The site on this target, a DUF86 domain-containing protein from an unclassified Persephonella, poses a problem of mixed chemistry: its largely helical surface surrounds an exposed tyrosine and methionine with interspersed acidic and basic side chains. A partner must cover the nonpolar patch while accommodating charges of both signs. All structures and binding outcomes described here are computational predictions, and none has been measured.

Target sequence: MNTQTIQKRFNQYVDEEERDLQILKEDIKALKQFYPFEPDTIEKFLTDKEYLRILDQITYRFMKFQDTLARLIRYYLLLKGENVENMAVIDMINLAEKLGISINENLWFEMRALRNSLSHEYSNDYGQIAEALNRLIGFVEIFEKIIKEVKK

Starting binder sequence: MSVLERLEKIYGLIDKGFPEYKGLKNDLQELIEDVKNEEADKRLTIAYLKFLKREMEELRDKGKGSEEDAKKVLKAIEEAIEELEEEEK

The starting design is a helical minibinder of 89 residues. Its third helix lays Leu44, Ala47, Tyr48 and Phe51 around target Tyr60, while charged residues, chiefly on the second and third helices, form salt bridges on either side. Each step changes the incumbent, meaning the best design so far, and is judged against it.

Owing to D27L, the complex is predicted to weaken. Binder Asp27, on the second helix, rests against target Tyr60 and pairs with Arg61, although it also lies near the like-charged Asp20. The leucine variant has no reliable pose, so its contacts cannot be read, but losing the salt bridge plausibly costs more than relieving the repulsion gains.

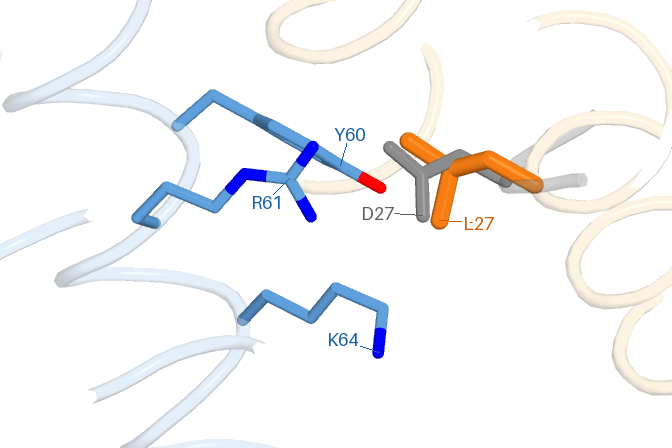
D27L, overlaid on the earlier pose near target Tyr60, Arg61 and Lys64, with the old side chain gray, the new one orange and target residues blue. Throughout, dashed lines are the polar contacts of just the one model drawn; the text goes by what most predictions agree on, which may be fewer bonds.

What K42A does to predicted binding is improve it. Neither lysine nor alanine at this third-helix position makes a lasting contact with the target. Elsewhere, binder Glu39 gains packing against target Arg71, and binder Leu44 loses contact with target Asp67. The benefit is presumably indirect, perhaps reflecting alanine's preference for helices. K42A is carried forward.

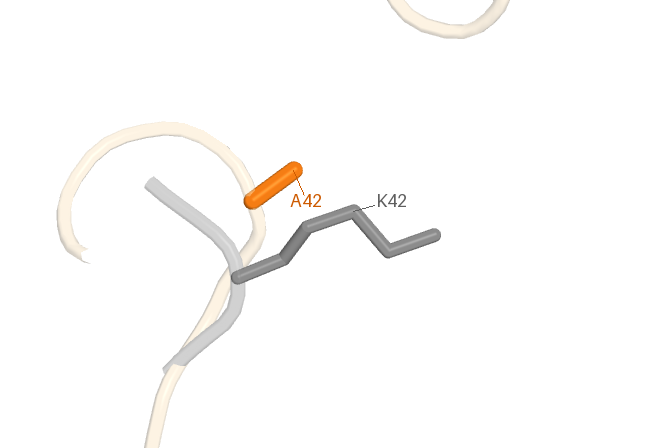
K42A, with no target residue close enough to be drawn.

With R43Y and A47I together, modelled binding is far worse. Binder Arg43 donates a hydrogen bond to target Asn116, whereas tyrosine only grazes Arg115. Binder Ala47 touches both target Tyr60 and Met63, but the branched isoleucine keeps only Met63. Binder Glu39 also trades its salt bridge with target Arg71 for contacts with Arg9 and Tyr13. This suggests a shifted binder, though neither change can be singled out.

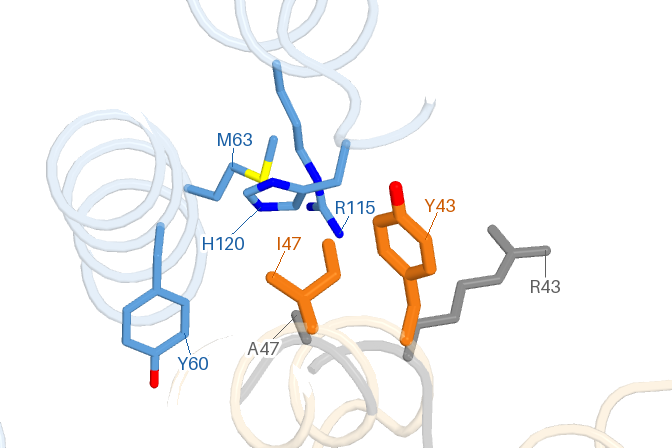
R43Y and A47I, with the old binder overlaid on the new pose, near target Tyr60, Met63, Arg115 and His120.

For R54K, predicted binding deteriorates sharply. Binder Arg54, on the third helix, lies against target Leu52, Arg53 and Asp56 and forms a salt bridge with the last. Lysine preserves the charge, yet the variant cannot be placed with confidence, suggesting that arginine's reach or flat guanidinium group matters.

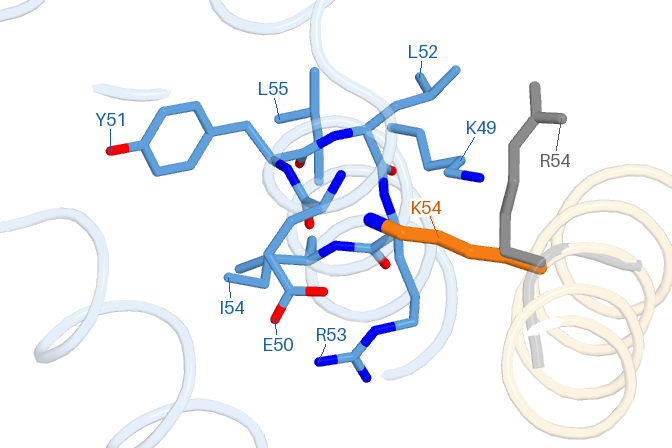
R54K, overlaid on the earlier pose beside target residues Lys49 to Leu55.

The R54E variant is expected to bind much less strongly. It too lacks a dependable pose. Reversing the charge removes the partner of target Asp56 and would set one carboxylate beside another, a likely source of the penalty.

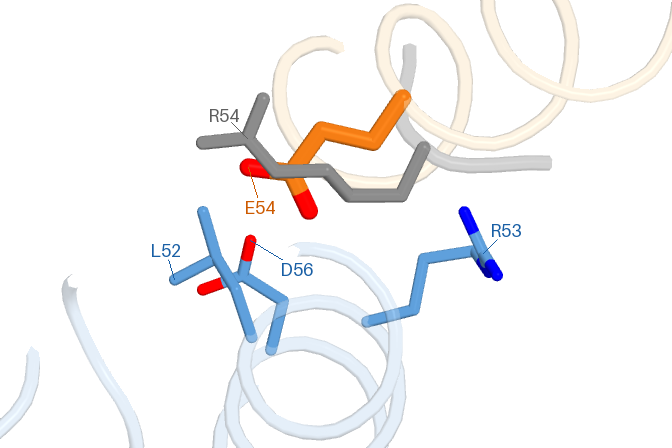
R54E with target Leu52, Arg53 and Asp56.

With Y48M, the modelled complex weakens greatly. Methionine still touches target Tyr60, as binder Tyr48 does, and binder Leu44 regains contact with target Asp67. The contacts alone do not account for the loss, although a flexible thioether may support the target's ring less well than a rigid aromatic face.

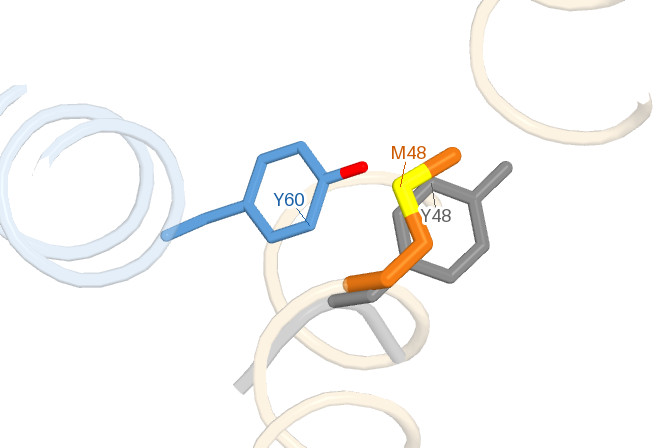
Y48M with target Tyr60.

The joint effect of E39D and L44F is a large reduction in predicted binding. In the incumbent, the binder's loop residue Glu39 pairs with target Arg71, and its Leu44 fits against target Tyr60, Met63 and Lys64. The variant's placement is uncertain. A shorter acid might fall short of the arginine, or a bulkier ring might crowd the patch; this step cannot distinguish the two.

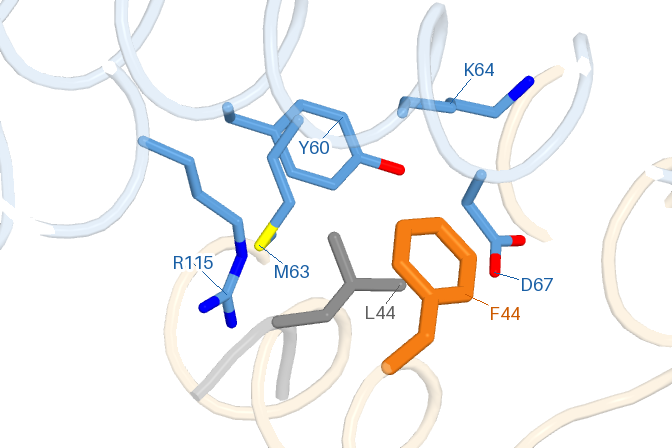
L44F with target Tyr60, Met63, Lys64, Asp67 and Arg115.

With Y48F, the design is computed to bind far better. Phenylalanine keeps the contact with target Tyr60, while at target Arg53, binder Glu55 gains packing and binder Glu58 loses a salt bridge. Taken with the methionine result, this suggests that position 48 benefits from an aromatic ring, and that the hydroxyl, with no hydrogen bond to the target, is costly to bury. Y48F joins K42A in the incumbent.

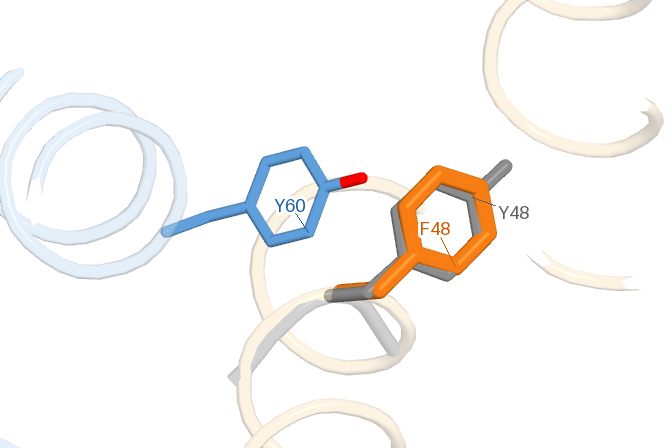
Y48F with target Tyr60.

For R54K, now on the Phe48 background, predicted binding falls steeply. This time the contacts can be read: lysine retains the salt bridge to target Asp56 and touches Leu52 and Arg53, but no longer packs against Asp56. Binder Glu55 also loses its packing on target Arg53. Charge alone thus appears insufficient without arginine's broader contact surface.

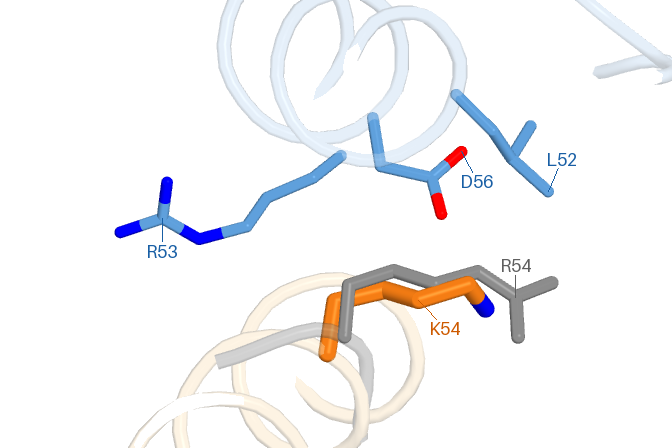
R54K with target Leu52, Arg53 and Asp56.

The variant combining L44M and E58Y is expected to bind far less strongly. Binder Met44 keeps leucine's partners, target Tyr60, Met63 and Lys64. At binder position 58, tyrosine keeps the packing on target Arg53 and replaces an unfavorable approach to Glu50 with a packing contact. However, binder Ala47 loses target Tyr60 and binder Arg43 loses target Ser119. The central fit may have loosened, through either change or both.

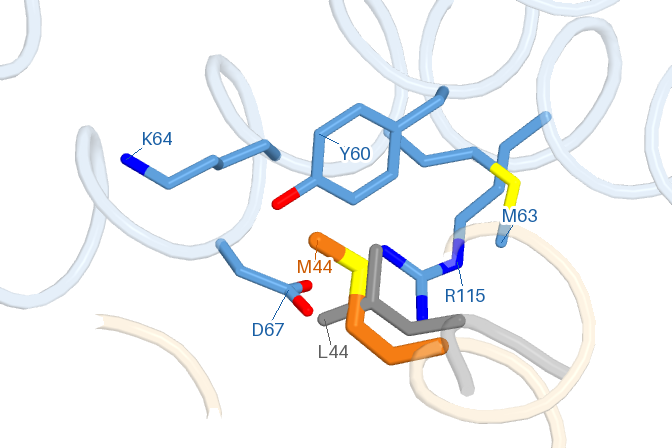
L44M with target Tyr60, Met63, Lys64, Asp67 and Arg115.

Owing to N26R and A70N together, the predicted complex strengthens. Binder Asn26, on the second helix, has no persistent target contact, whereas arginine reaches target Asp15 to form a salt bridge and lies against Arg19 despite their shared charge. The backbone of binder Gly23 now hydrogen-bonds to target Arg19, and binder Glu33 to target Gln12, while binder Glu30 gives up its pairing with Arg19. Position 70, on the fourth helix, stays out of contact. The extended polar network is a plausible cause, but neither change is tested alone, and both are kept.

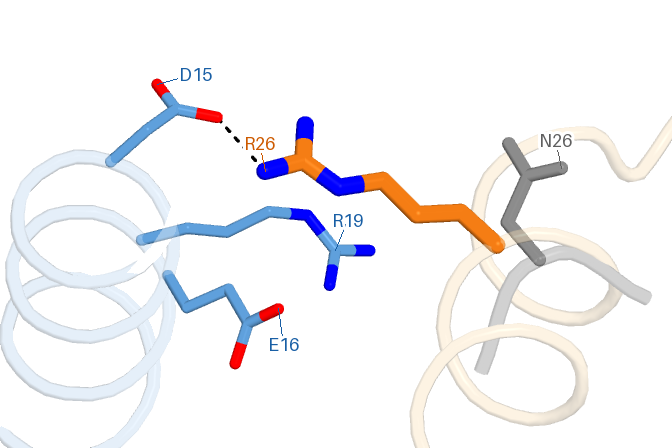
N26R with target Asp15, Glu16 and Arg19.

What F51Y does to computed binding is reduce it. The ring, on the third helix, still packs against target Gln57 and Tyr60, and the added hydroxyl hydrogen-bonds to Arg61. Meanwhile, binder Gly23 and Asp27 lose their bonds to target Arg19, which returns to binder Glu30, and binder Arg26 parts from target Asp15. The new hydrogen bond apparently fails to repay this rearrangement.

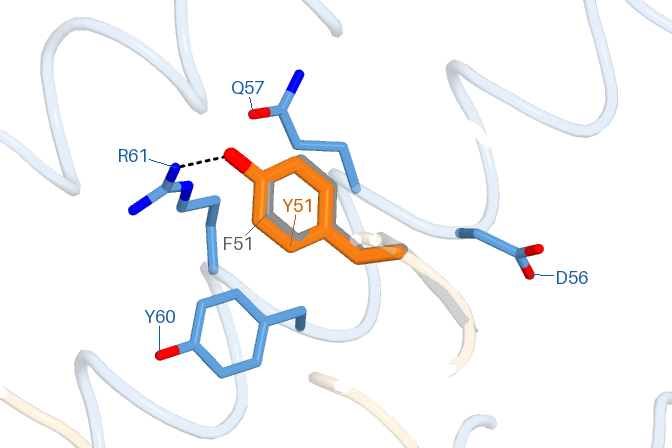
F51Y with target Asp56, Gln57, Tyr60 and Arg61.

With A47F, modelled binding is much poorer. Beyond alanine's contacts with target Tyr60 and Met63, phenylalanine reaches Asp56, Thr59 and Ser119. Yet the links from binder Arg26 to target Asp15 and from binder Glu33 to target Gln12 disappear. The large ring may act as a wedge where the helices approach closely, a reading compatible with the earlier isoleucine variant.

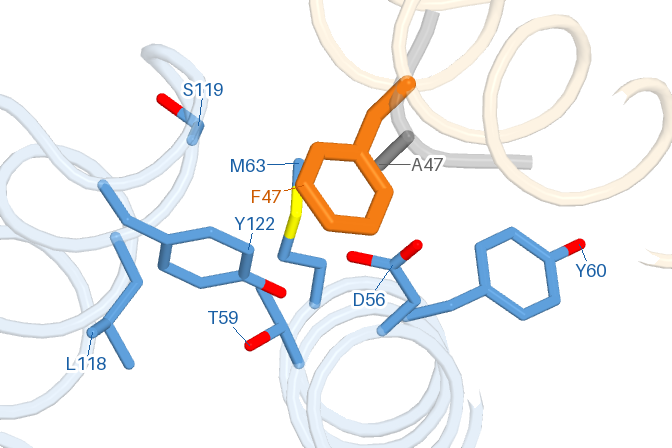
A47F amid target Asp56, Thr59, Tyr60, Met63 and Ser119.

For D27E with E85Y, predicted binding deteriorates markedly. Binder Glu27 keeps aspartate's salt bridges to target Arg19 and Arg61, as well as its proximity to Asp20. On the binder's fourth helix, Tyr85 replaces a repulsion from target Glu121 with packing and a hydrogen bond. Both look harmless locally, but binder Gly23 and Arg26 lose their hold on target Arg19, and Arg26 also releases Asp15. The longer acid may disturb that network, although its effect is not isolated.

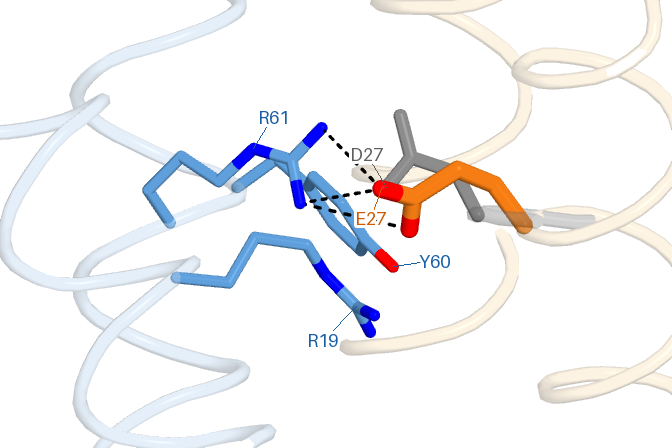
D27E with target Arg19, Tyr60 and Arg61.

The R54A variant is expected to bind much more weakly. Alanine touches only target Arg53, forfeiting Leu52 and the salt bridge to Asp56, and the distant network around target Asp15 and Arg19 also frays. Together with the lysine and glutamate results, this implies that position 54 needs both the charge and the shape of arginine.

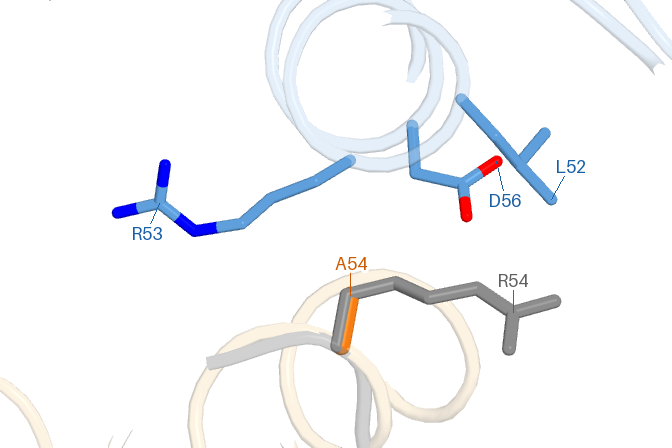
R54A with target Leu52, Arg53 and Asp56.

Under E39L and F48K together, the predicted complex weakens severely. No trustworthy pose emerges. Leucine cannot reproduce binder Glu39's salt bridge to target Arg71, and lysine puts a charge where binder Phe48 meets target Tyr60. Either could be responsible.

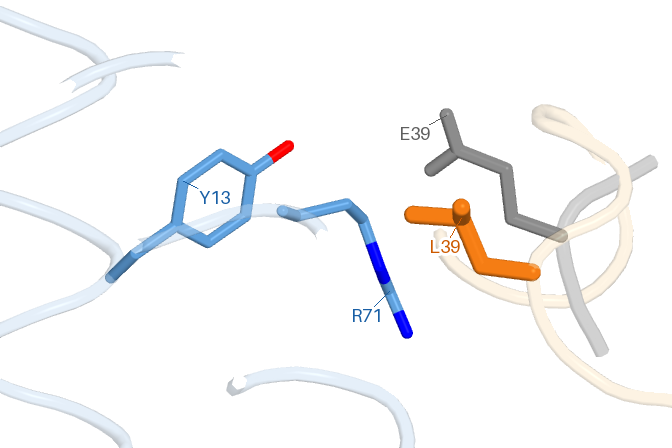
E39L, overlaid on the earlier pose near target Tyr13 and Arg71.

The D34Y change leaves computed binding essentially as it is. Binder Asp34, on the second helix, forms a salt bridge with target Arg71; tyrosine instead packs against Tyr13 and Arg71 and hydrogen-bonds to Glu16 and Thr68. The exchange appears roughly even, and the incumbent stands.

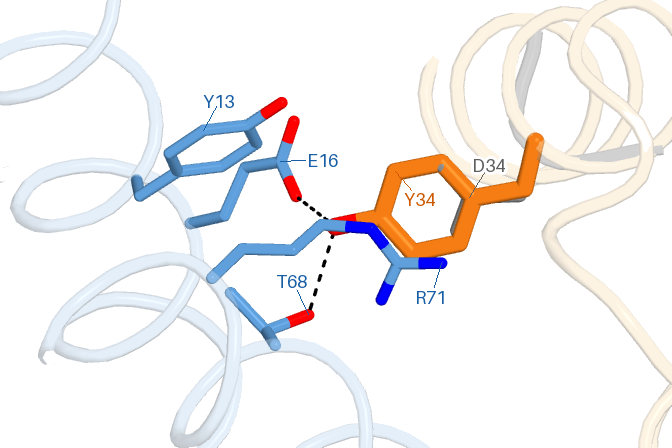
D34Y with target Tyr13, Glu16, Thr68 and Arg71.

The best design overall carries N26R, K42A, Y48F and A70N. It is predicted to bind far better than the starting design, with a confidently modelled interface.

Final binder sequence: MSVLERLEKIYGLIDKGFPEYKGLKRDLQELIEDVKNEEADARLTIAFLKFLKREMEELRDKGKGSEEDNKKVLKAIEEAIEELEEEEK

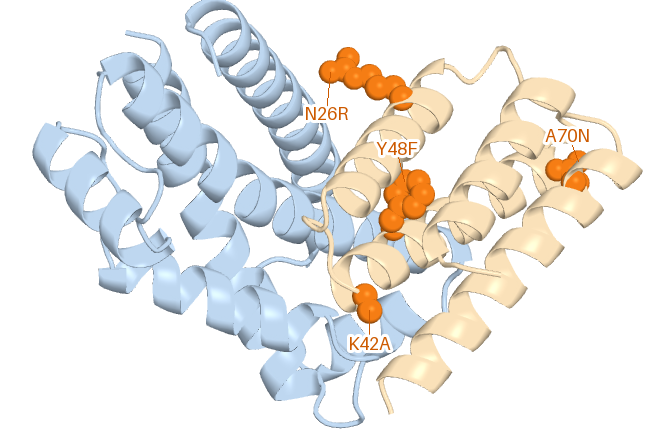
The final complex, with the target pale blue, the binder pale orange and side chains that differ from the start shown as orange spheres.

For this target, the predictions favor a closely fitted nonpolar group on the binder's third helix: phenylalanine at 48 and 51 against target Tyr60, and a small alanine at 47 against Tyr60 and Met63. Leucine at 44 completes the group, though its replacements are tested only alongside other changes. At binder position 54 they favor arginine specifically, paired with target Asp56.

Around this center, the preferred design sets binder Asp27 against target Arg19 and Arg61, and binder Glu39 against target Arg71. Binder Arg26 reaches target Asp15, with its benefit established only jointly with Asn70. Alanine is favored over lysine at binder position 42, and position 34 accepts aspartate or tyrosine. The predictions argue against hydroxyls on the central rings, methionine at 48, bulk at 47, leucine at 27 and lysine, glutamate or alanine at 54, and they caution against local contacts gained at the expense of the wider polar network.